# Side-chain replacements in a minibinder for odorant binding protein 27a

The target is odorant binding protein 27a from *Heliconius charithonia*.

Target sequence: MNTLWFFLFLSIALVNGRAISKVPPEYAGLILKAAAECIESTGVGADAIQKVVSATLEDSEPFKTFLYCFSSKSGYVDSNGHFIVDQMTKLIGNHKDKAKFIDTLNLCNKSEGGNTLDTMFQATVCFKENSPIHLTI

Starting minibinder sequence: NEEVEELESQIIFVLALFPVVMERMEKSGGLSSEERRRRMRRFARQVIEIIIELVEELEEALEEEQQ

Backbone model:
Amino acid sequence: MNTLWFFLFLSIALVNGRAISKVPPEYAGLILKAAAECIESTGVGADAIQKVVSATLEDSEPFKTFLYCFSSKSGYVDSNGHFIVDQMTKLIGNHKDKAKFIDTLNLCNKSEGGNTLDTMFQATVCFKENSPIHLTI
Amino acid sequence: NEEVEELESQIIFVLALFPVVMERMEKSGGLSSEERRRRMRRFARQVIEIIIELVEELEEALEEEQQ
């Protein structure tokens, strides 16, 4: 392996500092139930589900209302719009970046909007932008 | 490929969600029969559109994987 290939390989490996972790199957059923309940109660369309699974955050009252309903019923966001760190941490098990994941949640929980929905939205945007681990279904 | 696996999981999740939401809408007691059918039809069309978009993204990801 020549020196040029070695540097190219190292550059590719270092560009992505975010790990991907799939949500454990035992939590998927609870998440599915919460999503179905919140679609019914908030009246949002299926496109809100696509946005959540793709981590596409829409700054609109209907989407934020759904996201709060969904995150709260799934047990990941409290009544103040902040992450429940212990519950979020269960999603990644003993991942090597667990300490950084917790630090990011605590950092993002410093978010304060004008109301609960805005607080939750700001915290979620912060988490998407700063988390060392990308959660996927 | 991680992108491919993510898109496949998203498609599976949306497809799993569809019958659950449809059943809840069918059993909703607070809506007229016409309103319930209208919501069910709108949701079904939205799911179809989302699945099409996810499949297109999956095709693009598969093409990139081959390069």

All structures and binding effects described here are computed, and only experiments could confirm them.

## Leu17Val and Gln46Glu

With Leu17Val and Gln46Glu, the binder is predicted to bind more tightly than the starting design. In its first helix, Leu17 touches target Leu32, Ala35, Ala36, Ile39 and Ile49, whereas valine keeps only Ala36 and Ile49. In the second helix, Glu46 preserves the hydrogen bond to the target's Ala46 backbone, and binder Arg39 gains contacts with target Ile39 and Glu40. A smaller residue may let the helices settle better, although neither replacement is isolated. This variant becomes the reference, the best design so far.

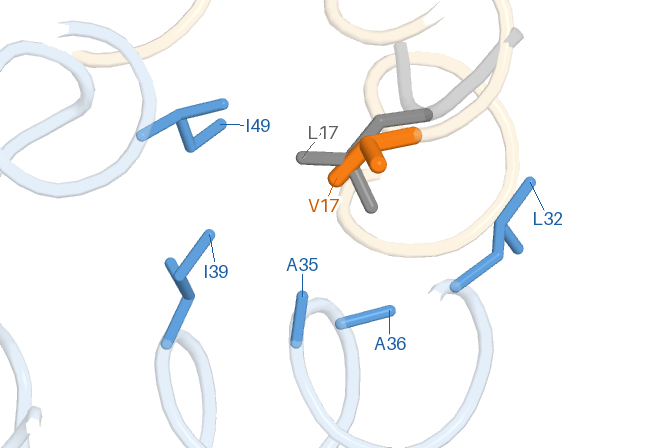
Leu17Val, with the old side chain in gray, the new one in orange, and target Leu32, Ala35, Ala36, Ile39 and Ile49 in blue. Only one of the repeated predictions is pictured each time, with dashes for its possible hydrogen bonds; the text counts only contacts that most of the models share.

## Pro19Lys and Ile50Val

Predicted affinity increases with Pro19Lys and Ile50Val. Position 19 has no stable target contact either way, but removing a proline may regularize the first helix. Val50 rests on target Ala46 and Gln50, as isoleucine does. Binder Val17 now reaches target Leu32, while the Arg39 contacts disappear. Either replacement could be responsible, and both enter the reference.

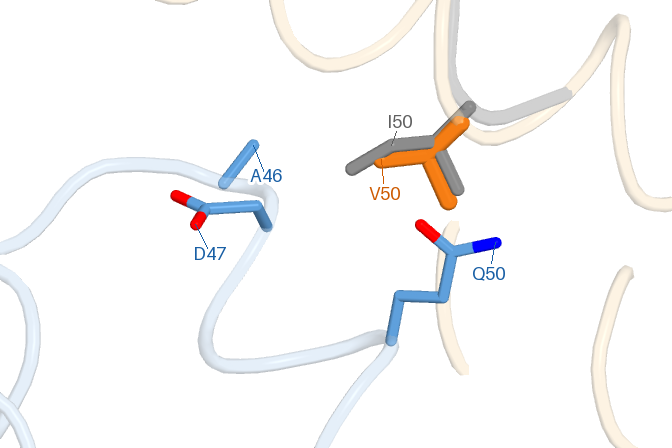
Ile50Val beside target Ala46, Asp47 and Gln50.

## Gln10Ser and Phe43Tyr

Together, Gln10Ser and Phe43Tyr are expected to reduce affinity. Ser10 still touches target Val53, and Tyr43 still lies against target Ile39 and Ala46, so lost contacts offer no explanation. Serine may be too small, or the tyrosine hydroxyl may suit these nonpolar neighbors poorly. The reference stands.

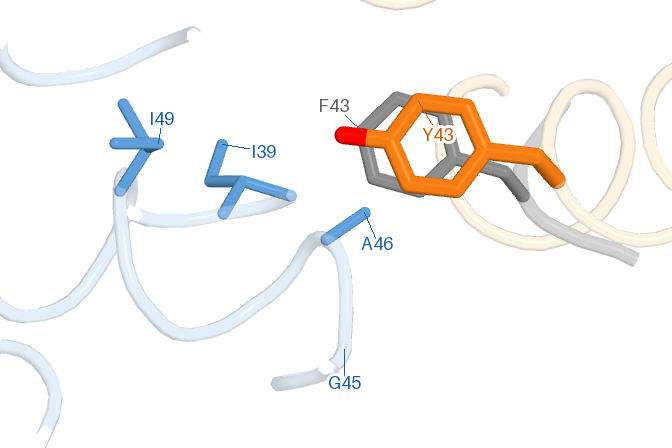
Phe43Tyr with target Ile39, Gly45, Ala46 and Ile49.

## Val17Leu and Val50Ile

The variant carrying Val17Leu and Val50Ile, both returns to starting residues, is predicted to bind much more weakly. Leu17 gains target Ala35 and Ile39 but loses Leu32, while position 50 keeps its partners. Binder Phe13 also loses target Ile31 and Ile49, suggesting that the added bulk disturbs neighboring packing. Both valines stay.

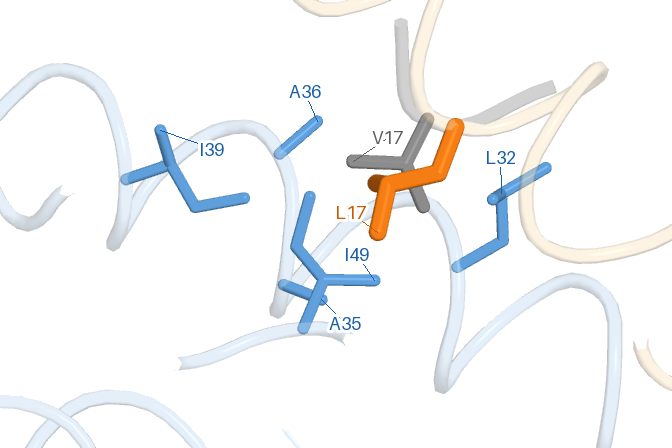
Val17Leu among target Leu32, Ala35, Ala36, Ile39 and Ile49.

## Glu6Trp

For Glu6Trp, the predicted effect is strongly negative. Tryptophan keeps the glutamate's contact with target Thr136 and adds Ser54, but binder Ser9 loses its hydrogen bond to target Lys22. A large aromatic ring probably fits this polar part of the site badly, and Glu6 is retained.

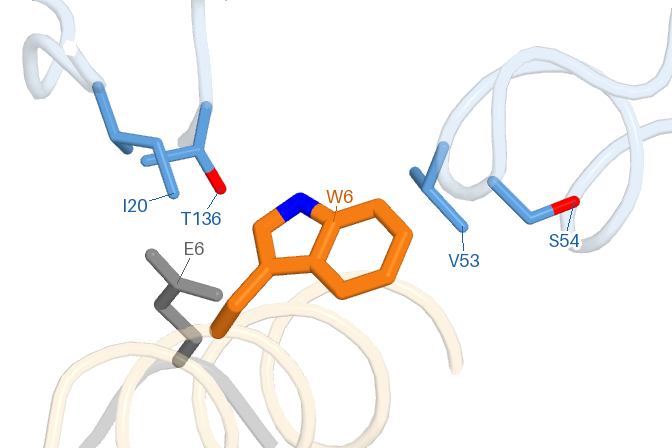
Glu6Trp near target Ile20, Val53, Ser54 and Thr136.

## Val17Ile and Val50Leu

Predicted affinity decreases sharply with Val17Ile and Val50Leu. Ile17 loses target Leu32, and Leu50 shifts from target Ala46 to Ile49 while keeping Gln50. Binder Phe13 again parts from target Ile31 and Ile49, so enlarging this pair appears to disrupt the hydrophobic core of the interface. The variant is discarded.

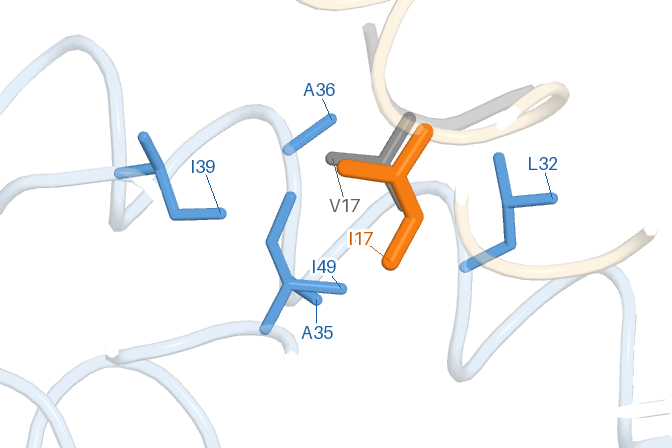
Val17Ile among target Leu32, Ala35, Ala36, Ile39 and Ile49.

## Ser9Asn and Arg36Lys

Ser9Asn with Arg36Lys leaves predicted affinity essentially unchanged. Asn9 trades the serine's hydrogen bond to target Lys22 for packing against target Ile137. Binder position 36 stays positively charged and forms no lasting target contact with either residue. Neither replacement is adopted.

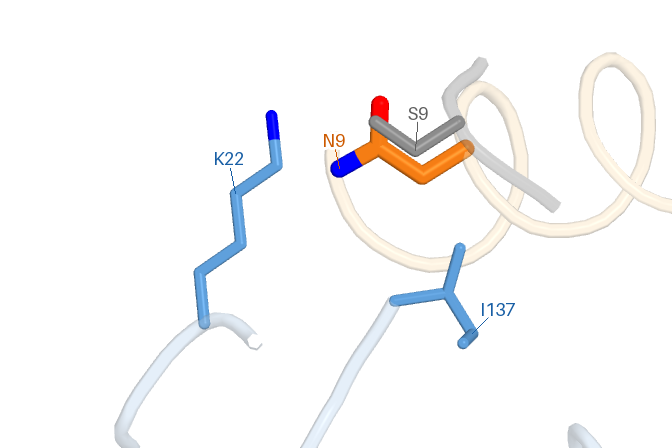
Ser9Asn with target Lys22 and Ile137.

## Ser9Asn

On its own, Ser9Asn has a roughly neutral predicted effect. The same exchange of target Lys22 for Ile137 occurs, suggesting that the hydrogen bond is dispensable or that the new packing offsets its loss. By comparison, Arg36Lys appears to matter little. The reference keeps Ser9.

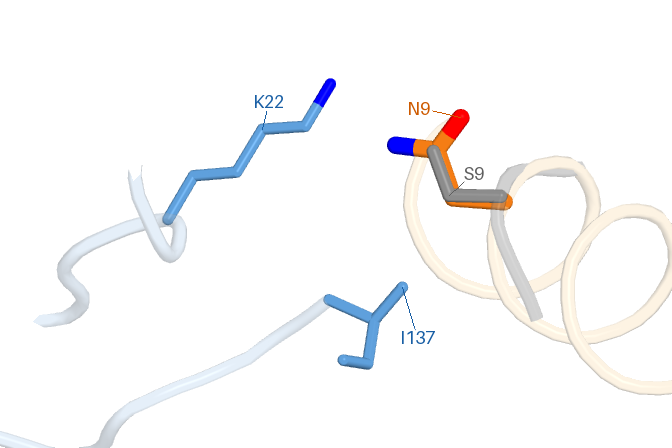
The single replacement Ser9Asn beside target Lys22 and Ile137.

## Glu6Ser and Arg24Asn

The variant with Glu6Ser and Arg24Asn is expected to be a weaker binder. Ser6 only grazes target Thr136, and the bond from binder Ser9 to target Lys22 disappears. Arg24 lies against target Glu37 and forms a salt bridge with Glu40; the neutral Asn24 packs against and hydrogen-bonds to Glu40 alone. Lost reach and lost charge pairing are both plausible causes, and the pair is rejected.

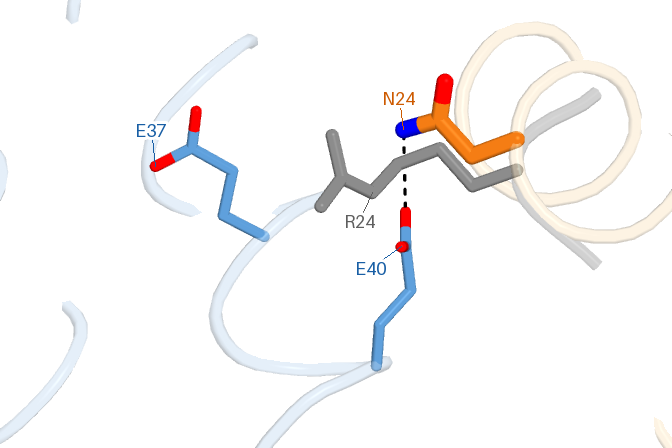
Arg24Asn facing target Glu37 and Glu40.

## Phe43Trp and Glu46Gln

The predicted effect of Phe43Trp with Glu46Gln is negative. Trp43 contacts target Ile39 and Ala46, as phenylalanine does. Gln46 keeps the hydrogen bond to the target's Ala46 backbone but no longer packs against that residue. The larger ring may crowd this patch, though the two effects cannot be separated here. The reference is unchanged.

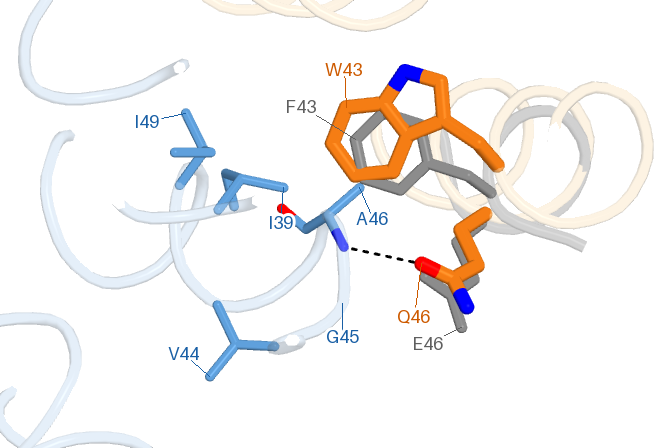
Phe43Trp and Glu46Gln with target Ile39, Val44, Gly45, Ala46 and Ile49.

## Glu6Val and Gln10Ile

Combining Glu6Val and Gln10Ile is expected to reduce affinity greatly. Val6 still meets target Thr136 and Ile10 still meets target Val53, so the contacts do not explain the decline. Both new residues are nonpolar and β-branched, which may suit this stretch of the first helix poorly. Neither is kept.

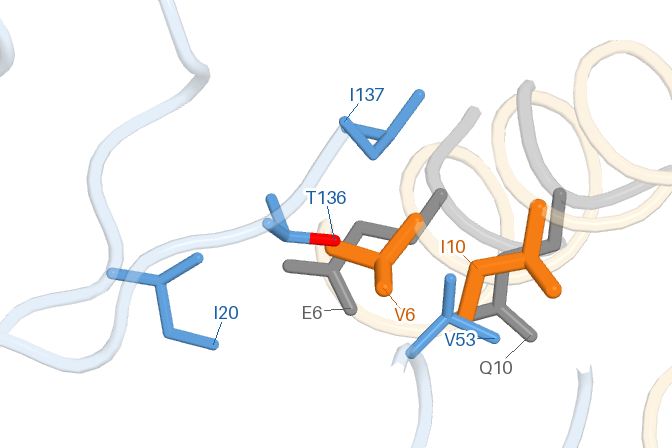
Glu6Val and Gln10Ile near target Ile20, Val53, Thr136 and Ile137.

## Glu53Pro

With Glu53Pro, the binder is predicted to bind more weakly. Glu53, in the second helix, hydrogen-bonds to target Gln50, whereas proline makes no persistent target contact. Proline also lacks the backbone amide hydrogen a helix uses, so distortion may add to the loss. Glu53 remains.

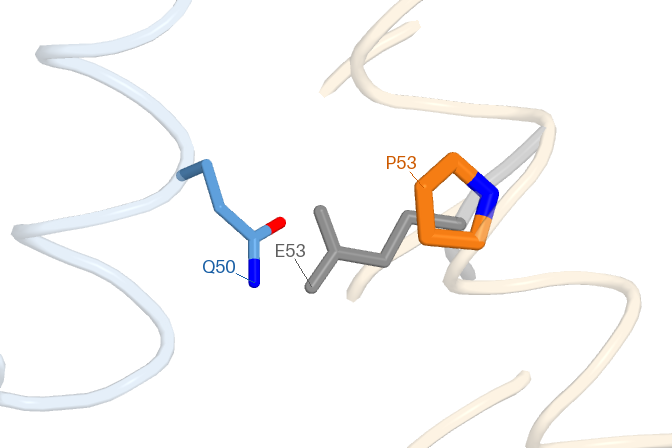
Glu53Pro opposite target Gln50.

## Glu46Lys and Glu53Ile

Glu46Lys and Glu53Ile produce a large decrease in predicted affinity. Lys46 only brushes target Gly45 and Ala46, and Ile53 scarcely reaches target Gln50. Neither side chain can accept a hydrogen bond, which probably explains the loss of the bonds to the Ala46 backbone and Gln50. The reference keeps both glutamates.

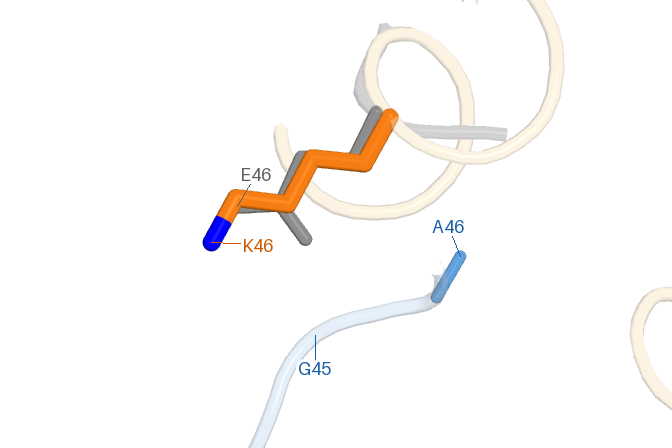
Glu46Lys beside target Gly45 and Ala46.

## Gln10Asn

Gln10Asn is expected to enhance affinity. Asparagine packs against target Val53 just as glutamine does, so the contacts reveal no cause. The shorter amide may simply fit better, though the earlier serine variant cautions against assuming that smaller is always preferable. This variant becomes the reference.

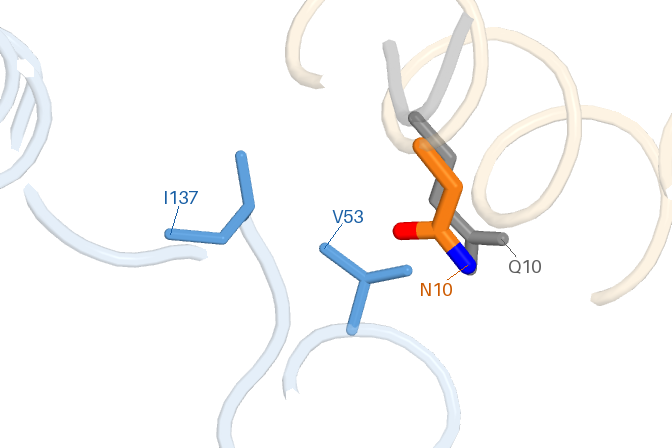
Gln10Asn with target Val53 and Ile137.

## Glu6Asp and Glu53Asp

Predicted affinity decreases with Glu6Asp and Glu53Asp. In the current reference, Glu6 hydrogen-bonds to target His134 and rests on Thr136, while Glu53 bonds to target Gln50. The aspartates lose these bonds and make only glancing contacts. Since charge is conserved, side-chain length appears to matter at one or both positions. The variant is set aside.

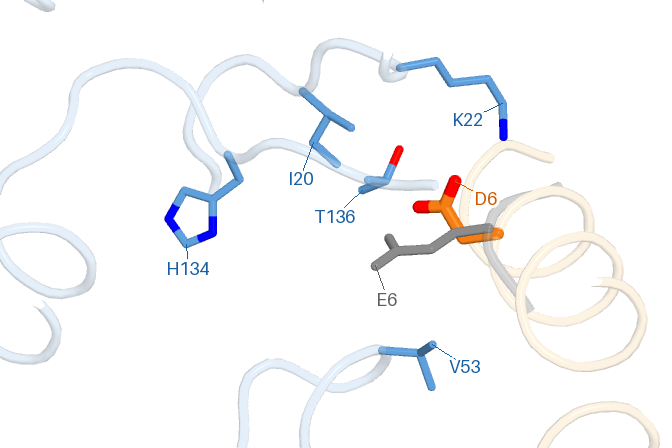
Glu6Asp near target Ile20, Lys22, Val53, His134 and Thr136.

## Phe13Trp

The Phe13Trp variant is expected to be a much weaker binder. Phe13 sits among target Ile31, Leu32, Ile49, Val53 and Ile137; tryptophan gains Ala35 and Val52 but loses Leu32. The indole is probably too large for this hydrophobic pocket, despite touching more of it. Phe13 is retained.

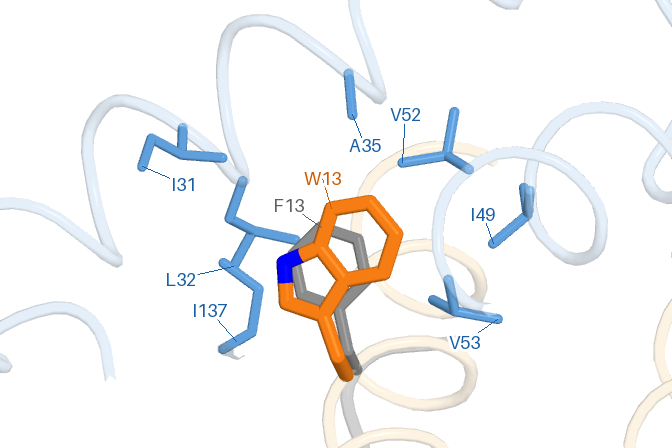
Phe13Trp among target Ile31, Leu32, Ala35, Ile49, Val52, Val53 and Ile137.

## Val20Leu and Glu46Gln

With Val20Leu and Glu46Gln, predicted affinity stays about the same. Leu20 keeps the valine's contact with target Ala36 and adds Leu32, while Gln46 preserves the bond to the target's Ala46 backbone. Unless opposing effects cancel, both are tolerated, which points toward Trp43 as the liability in its earlier pairing with Gln46. The reference stands.

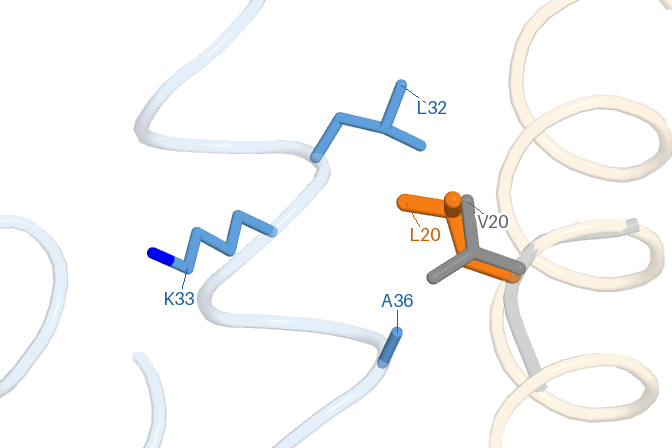
Val20Leu beside target Leu32, Lys33 and Ala36.

## The final design

The best design carries Gln10Asn, Leu17Val, Pro19Lys, Gln46Glu and Ile50Val. It is predicted to bind much more tightly than the starting design, and its interface is modelled with confidence.

Final sequence: NEEVEELESNIIFVLAVFKVVMERMEKSGGLSSEERRRRMRRFAREVIEVIIELVEELEEALEEEQQ

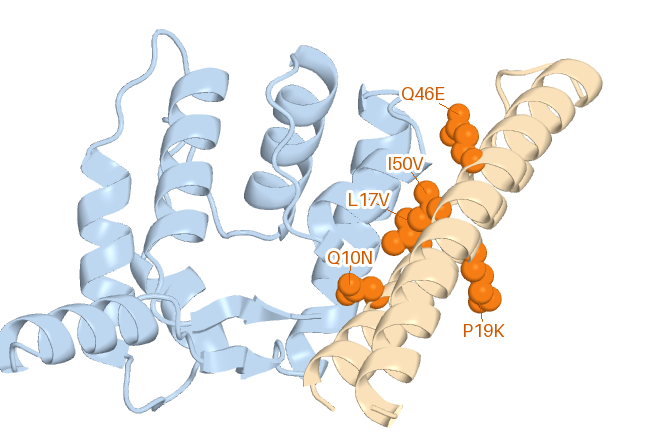
The final complex, with the target in pale blue, the binder in pale orange, and side chains that differ from the start as orange spheres.

## What the target wants from a binder

The predictions favor a closely fitted hydrophobic core. Binder Phe13 fills the pocket around target Ile31, Leu32, Ile49, Val53 and Ile137, and Phe43 covers target Ile39 and Ala46. Valines are favored at binder positions 17 and 50, at least as a pair, while position 20 appears to accept valine or leucine.

Around this core, the predictions favor polar side chains long enough to reach their partners: binder Glu6 for target His134, Arg24 for target Glu40, and Glu53 for target Gln50. Binder position 46 suits a hydrogen-bond acceptor, glutamate or glutamine, for the target's Ala46 backbone. Asparagine is preferred at binder position 10, against target Val53, and position 9 accepts serine or asparagine.

The predictions disfavor tryptophan at binder positions 6 and 13 and proline at position 53. On evidence from paired replacements, they also disfavor larger rings at 43, extra bulk at 17 and 50, and shortened or nonpolar substitutes for the interface glutamates. Against this target, additional contacts are a poor guide to predicted affinity, and fit appears to matter more.